Side-chain preferences in a nanobody designed against PTS mannitol transporter subunit IIB

Target, PTS mannitol transporter subunit IIB: MKIMAVCGSGLGSSFMVEMNIKKVLKKLDINAEVTHADLASATPDQADLFVMTKDLAASSGIPNDKLVILNNIIDINDLEAKLVEYFAKH

Starting nanobody and first parent, numbered sequentially along the chain: EVQLVESGGGLVQPGGSLTLSCAASGFYFYIFGMAWYRQAPGKKRELVAGIRPDGDTDYDDSVKGRFTISRDNAKNSVYLQMNSLRAEDTAVYYCARIPVMSSTWEALVWGQGTLVTVSS

The predicted pose of the binder on its target:
Amino acid sequence: MKIMAVCGSGLGSSFMVEMNIKKVLKKLDINAEVTHADLASATPDQADLFVMTKDLAASSGIPNDKLVILNNIIDINDLEAKLVEYFAKH
Amino acid sequence: EVQLVESGGGLVQPGGSLTLSCAASGFYFYIFGMAWYRQAPGKKRELVAGIRPDGDTDYDDSVKGRFTISRDNAKNSVYLQMNSLRAEDTAVYYCARIPVMSSTWEALVWGQGTLVTVSS
């Protein structure tokens, strides 16, 4: 399984979200490949799951069933809750 | 701390029944697959039965029709109902946690085991 963190035009925030995804996956004992990209370079075929904020998701062209939408990119508890919810449906 | 604690093992006569229980703690139980493995003396540990978060089950051919795996997400527990027990079912039985989204029953997290002895 491949997960991509997506932030605006700057790659620094997407890298931080990628690191937080890796921390949560390690805590949850989930084996997945994690990468990052900016919005301009993200396409639906690049990953199974995309993690981003609501405003980026609206302009991304990524199908909703491939999205985890964060309220706040620095809130690791929000990320954990959203990832757990995603995996509960699969 | 992730824990899996098995119980319910014991001595039973051939044709008898036992129910094994596995109490899980320290993780989001409901997103993981769970399995029972067993290891007889001098043999490798082998899959007995597995259950996915959605309730899908899989059984080793040697136990189909005799054993039933089930889960209770509200109690964070997995069960193995063992009926029509045979001497060849004698083993240490292990509860195992299956990685999220795994297509196999391979496990890295194990309980301590509970001994089942089927003997006259």

All structures and outcomes below were computed, and none was measured in an experiment.

1. Carrying P99->L and V100->Y in CDR3, the binder formed a predicted interaction with the target that roughly matched that of the parent. Binder P99 had only grazed target D29, and leucine found no steady partner. The tyrosine packed against target I30 and F87, as the valine had, and added a hydrogen bond to the backbone of F87. Position 100 apparently had room for a ring, but the pair brought no net gain and was not kept.

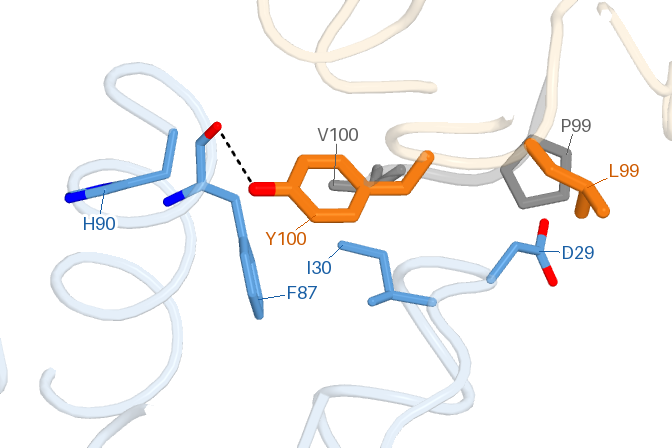
Binder mutations P99->L and V100->Y with target D29, I30, F87 and H90, showing old side chains in gray, new ones in orange and target residues in blue. Only one of the repeated predictions is pictured each time, with dashes for its possible hydrogen bonds; the text follows the consensus of the predictions, so the two can differ.

2. Under R97->S in CDR3, predicted affinity for the target went down. In the parent, R97 formed a salt bridge with D29 in a target loop. Serine is short and uncharged, so loss of that pairing was the likely cause, although the mutant could not be placed on the target reliably enough to read its contacts. The arginine stayed.

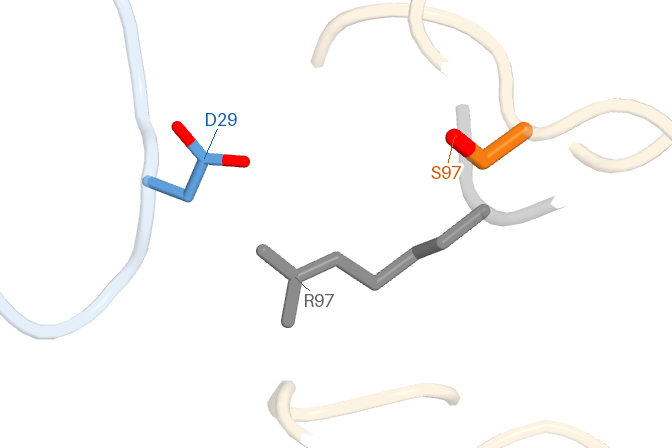
Binder mutation R97->S beside target D29.

3. The F32->V mutant, altered in CDR1, was expected to bind the target less avidly than the parent. Binder F32 had only brushed target L28 and D29, and the valine design gave no dependable pose. Such light contacts did not explain the loss. The ring may have helped to support the binding loops, and it was retained.

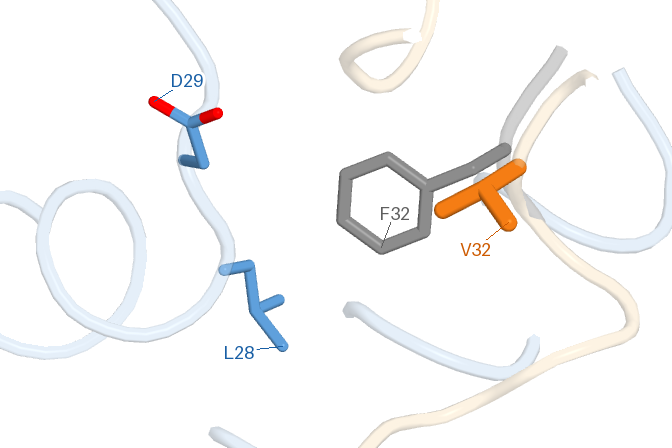
Binder mutation F32->V near target L28 and D29.

4. Carrying P99->S and V100->L in CDR3, the binder was predicted to bind worse than the parent. Binder V100 had rested against target I30 and F87, with P99 just reaching target D29, but the mutant's placement was uncertain. Serine might have loosened the loop, or leucine might have fitted the hydrophobic patch poorly. The two effects could not be separated, and both mutations were dropped.

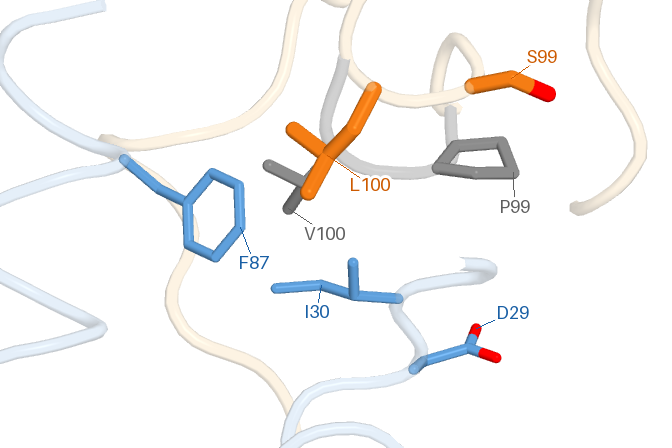
Binder mutations P99->S and V100->L with target D29, I30 and F87.

5. With I31->T in CDR1, the binder formed a modelled interaction that was weaker than that of the parent. The isoleucine had packed against F87 and A88 on a target helix, whereas no trustworthy pose emerged with threonine. Threonine keeps the branched shape but is smaller and bears a hydroxyl, which probably suited this nonpolar surface less well. The parent was unchanged.

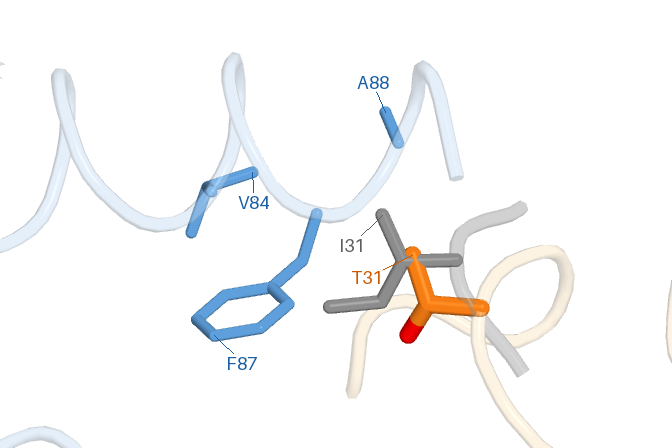
Binder mutation I31->T with target V84, F87 and A88.

6. Under R97->H in CDR3, computed affinity fell. The parent's salt bridge to target D29 was again at stake, and the mutant had no well-defined position on the target. Histidine is shorter than arginine and mostly uncharged at neutral pH, so it presumably could not stand in as a partner for the carboxylate. It was not adopted.

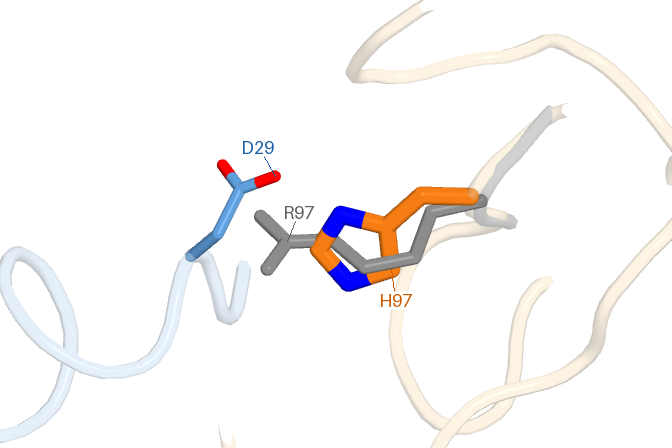
Binder mutation R97->H near target D29, with the variant laid onto the parent's pose.

7. The Y30->W mutant, changed in CDR1, was expected to bind the target much as the parent did. Binder Y30 had lain against target V84 and A88, while tryptophan packed against A88 alone. A larger ring seemed to offer no advantage on these small helical side chains, and the tyrosine remained in the parent.

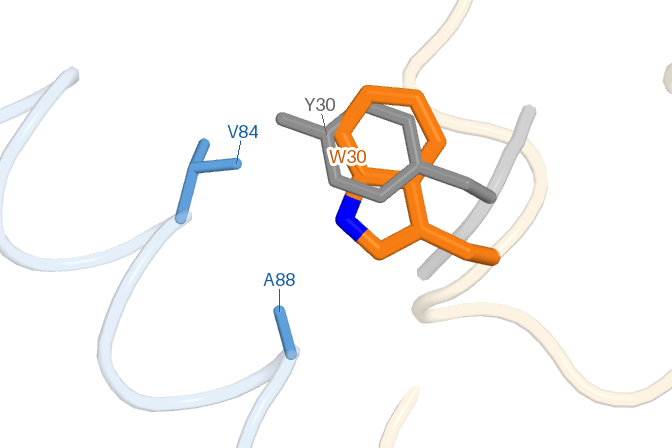
Binder mutation Y30->W beside target V84 and A88.

8. Carrying R97->E in CDR3, the binder was computed to bind worse than the parent, and the mutation was set aside. It put a negative charge where arginine had paired with the negative target D29. Repulsion was plausible, though there was no reliable pose in which to check it. Taken together, serine, histidine and glutamate suggested that this site called for a long, positively charged side chain.

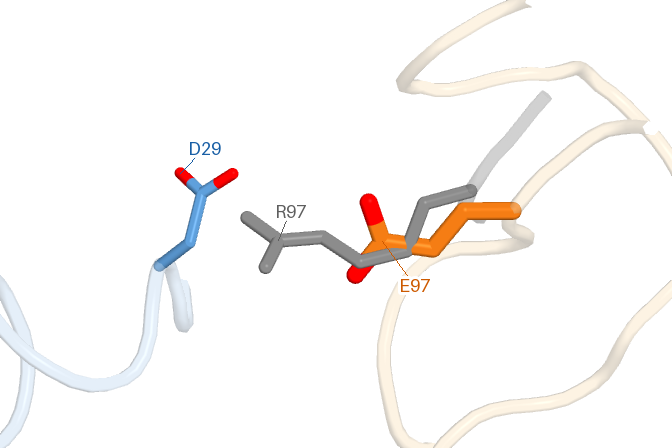
Binder mutation R97->E beside target D29.

9. With M101->G and T104->R in CDR3, the binder's predicted interaction was about as strong as the parent's. Glycine gave up the methionine's packing against target M1 and F87, and binder position 104 made no lasting contact as either threonine or arginine. The methionine's packing may therefore have been dispensable, unless the second mutation made up for it. Neither was carried forward.

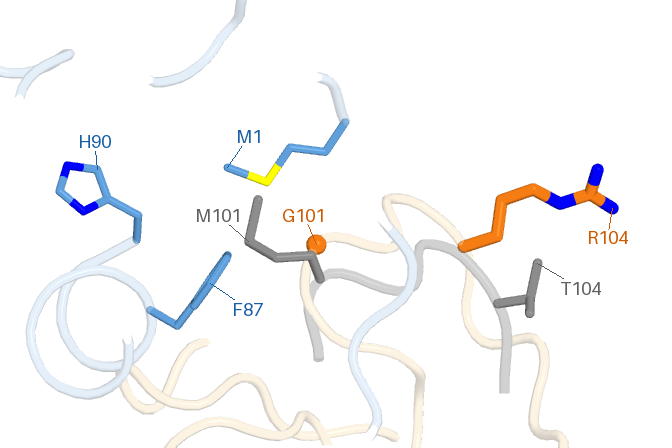
Binder mutations M101->G and T104->R with target M1, F87 and H90.

10. Under P99->E in CDR3, predicted affinity for the target rose sharply. Where proline had scarcely reached target D29, glutamate formed a hydrogen bond with target N31, and the pose shifted. Binder I31 gained packing against target L28 and I30, and binder P53 in CDR2 against target A88, while binder Y28 lost its contact with target V84. A carboxylate is a good acceptor for an asparagine amide, so the gain probably came from this bond together with the new seating. This design became the parent.

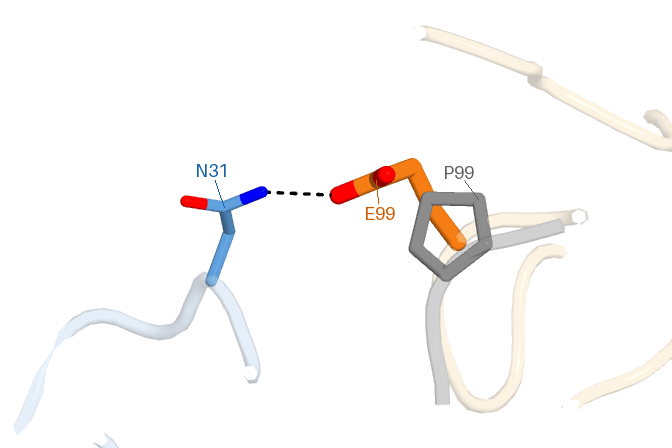
Binder mutation P99->E with target N31, the old binder being laid onto the new pose.

11. The Y30->D mutant, altered in CDR1, was expected to bind less avidly than the new parent. The tyrosine had covered target V84 and A88, but aspartate held no steady contact, and the binder took up a different pose. A short, charged side chain is costly to strip of water and was probably a poor neighbor for this nonpolar patch. The mutation was discarded.

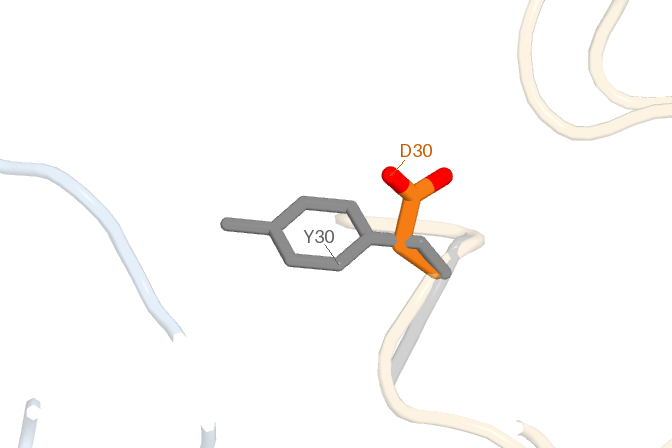
Binder mutation Y30->D, with the old binder laid onto the new pose and no target residue close enough to be drawn.

12. Carrying Y28->E and Y30->T in CDR1, the binder was predicted to bind better than the parent. Binder Y28 had packed against target L28, and binder Y30 against target V84 and A88, and their replacements only skimmed the same residues. These lighter contacts did not account for the gain, nor could either mutation be credited alone. The result did suggest that the rings were unnecessary, and that the trouble with aspartate at position 30 had been more than the loss of tyrosine. Both mutations passed into the parent.

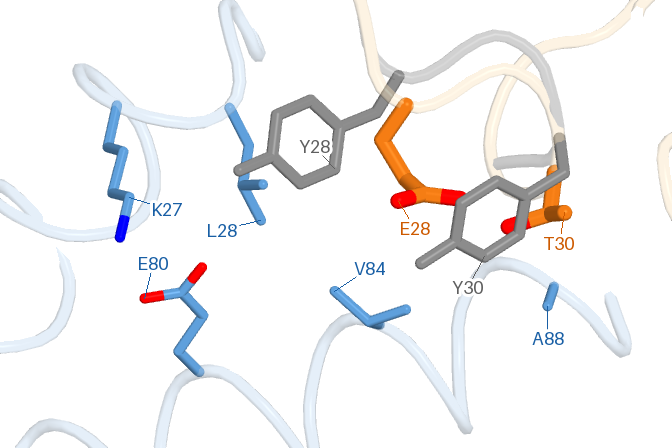
Binder mutations Y28->E and Y30->T with target K27, L28, E80, V84 and A88.

13. With D54->G in CDR2, the binder formed a modelled interaction that was stronger than that of the parent. Position 54 lay at the edge of contact with target A88 and K89 both before and after, so the contacts offered no explanation. Glycine may have let the loop turn more easily beside binder P53, or spared a carboxylate from partial burial. This design became the parent.

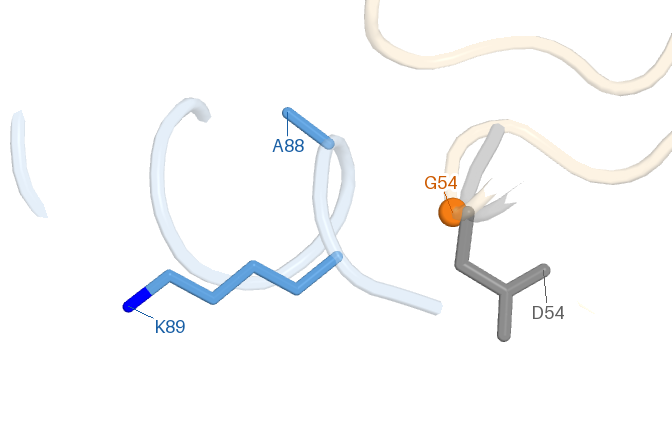
Binder mutation D54->G near target A88 and K89.

14. Under A107->P in CDR3, computed affinity went down. Neither residue made steady contact with the target, and the only change elsewhere was an added hydrogen bond from binder E99 to the backbone of target N31, which did not explain a loss. Proline restricts the backbone and removes an amide hydrogen, so it may have strained the loop from a distance. The alanine was kept.

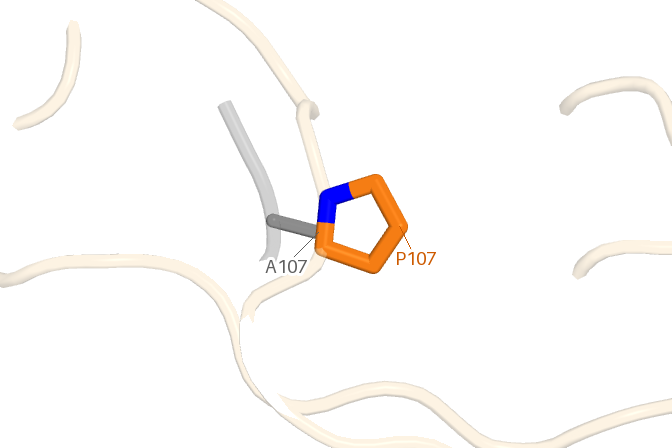
Binder mutation A107->P, with no target residue near enough to be drawn.

15. The F32->Y mutant, changed in CDR1, was expected to bind the target less avidly than the parent. Phenylalanine had lightly touched target L28, D29 and I30. Tyrosine formed hydrogen bonds to the backbone of L28 and D29, but binder V100 lost its packing against target M1. New hydrogen bonds must repay the cost of displacing water, and these perhaps could not cover both that cost and the lost packing. The parent retained F32.

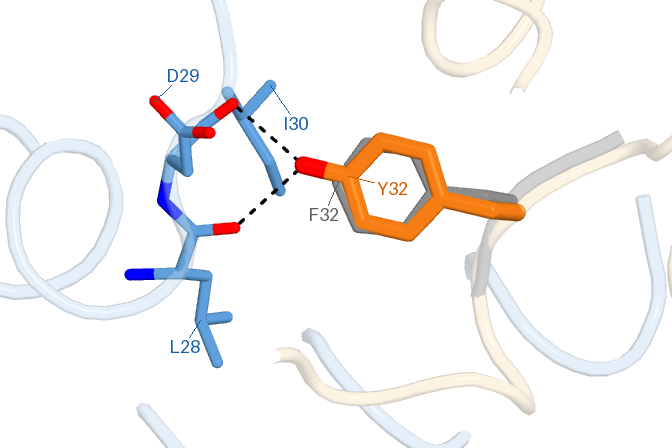
Binder mutation F32->Y with target L28, D29 and I30.

16. Carrying I31->V in CDR1 and E99->A in CDR3, the binder was predicted to bind worse than the parent. Valine still met target V84 and F87 but no longer packed against target L28 and I30, and alanine lost the hydrogen bond to target N31. Elsewhere, binder F32 settled against target I30, while binder V100 came away from target M1. Either the shorter hydrophobic side chain or the missing polar bond could have been responsible, and neither mutation was kept.

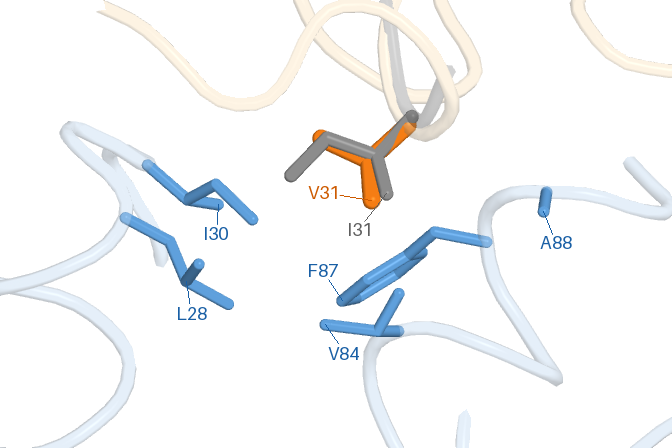
Binder mutation I31->V with target L28, I30, V84, F87 and A88.

17. With F32->Q in CDR1, the binder formed a predicted interaction far weaker than that of the parent, which stayed as it was. Glutamine lost the ring's glancing contacts with target L28, D29 and I30, although binder I31 gained packing against target A88. These changes seemed too small for so large a drop. Since valine and tyrosine had also fared worse, a reasonable inference was that a wholly nonpolar ring here helped to shape the binding surface.

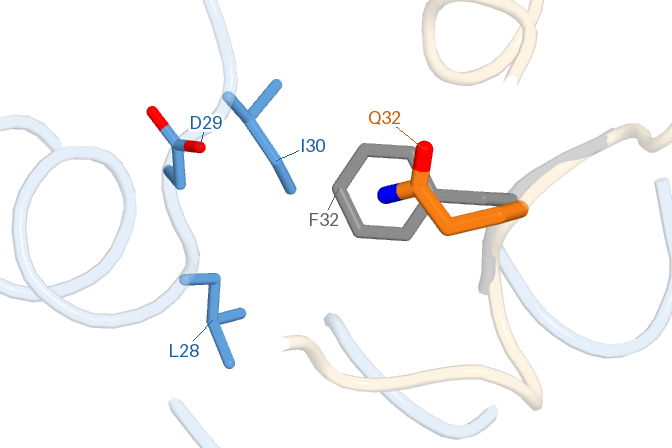
Binder mutation F32->Q with target L28, D29 and I30.

Design 13 ranked best overall. It carried Y28->E, Y30->T, D54->G and P99->E, had a confidently modelled interface, and was predicted to bind far better than the starting nanobody.

Its sequence: EVQLVESGGGLVQPGGSLTLSCAASGFEFTIFGMAWYRQAPGKKRELVAGIRPGGDTDYDDSVKGRFTISRDNAKNSVYLQMNSLRAEDTAVYYCARIEVMSSTWEALVWGQGTLVTVSS

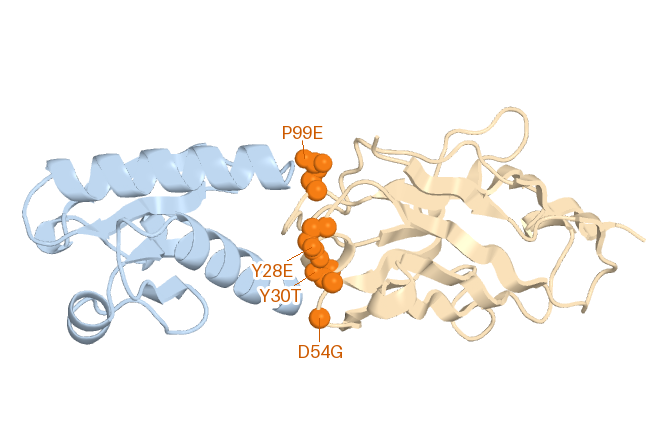
The whole final complex, with the target in pale blue, the binder in pale orange and the side chains that differ from the start as orange spheres.

The predictions favored a binder that covered the target's hydrophobic surface around I30 and F87 while pairing with the polar loop residues beside it. The polar partners were binder R97, whose long, positive side chain formed a salt bridge with target D29, and binder E99, which hydrogen-bonded to target N31 and gave the largest predicted gain. Among the nonpolar residues, binder I31 spanned target L28, I30, V84 and F87, binder V100 covered target M1, I30 and F87, and binder P53 rested on target A88 and H90. Binder M101 added packing against target M1, Y86 and F87. Paired mutations in the starting nanobody hinted that position 101 could do without its side chain and that position 100 could accept tyrosine.

Around this center, the predictions favored phenylalanine at binder position 32, glycine at 54, and glutamate at 28 together with threonine at 30. They disfavored serine, histidine or glutamate at 97, threonine at 31, aspartate at 30, proline at 107, and every replacement tried at 32, as well as the pairs S99 with L100 and V31 with A99. Extra bulk or extra hydrogen bonds did not by themselves improve predicted binding, and a residue with little direct contact was not always free to change.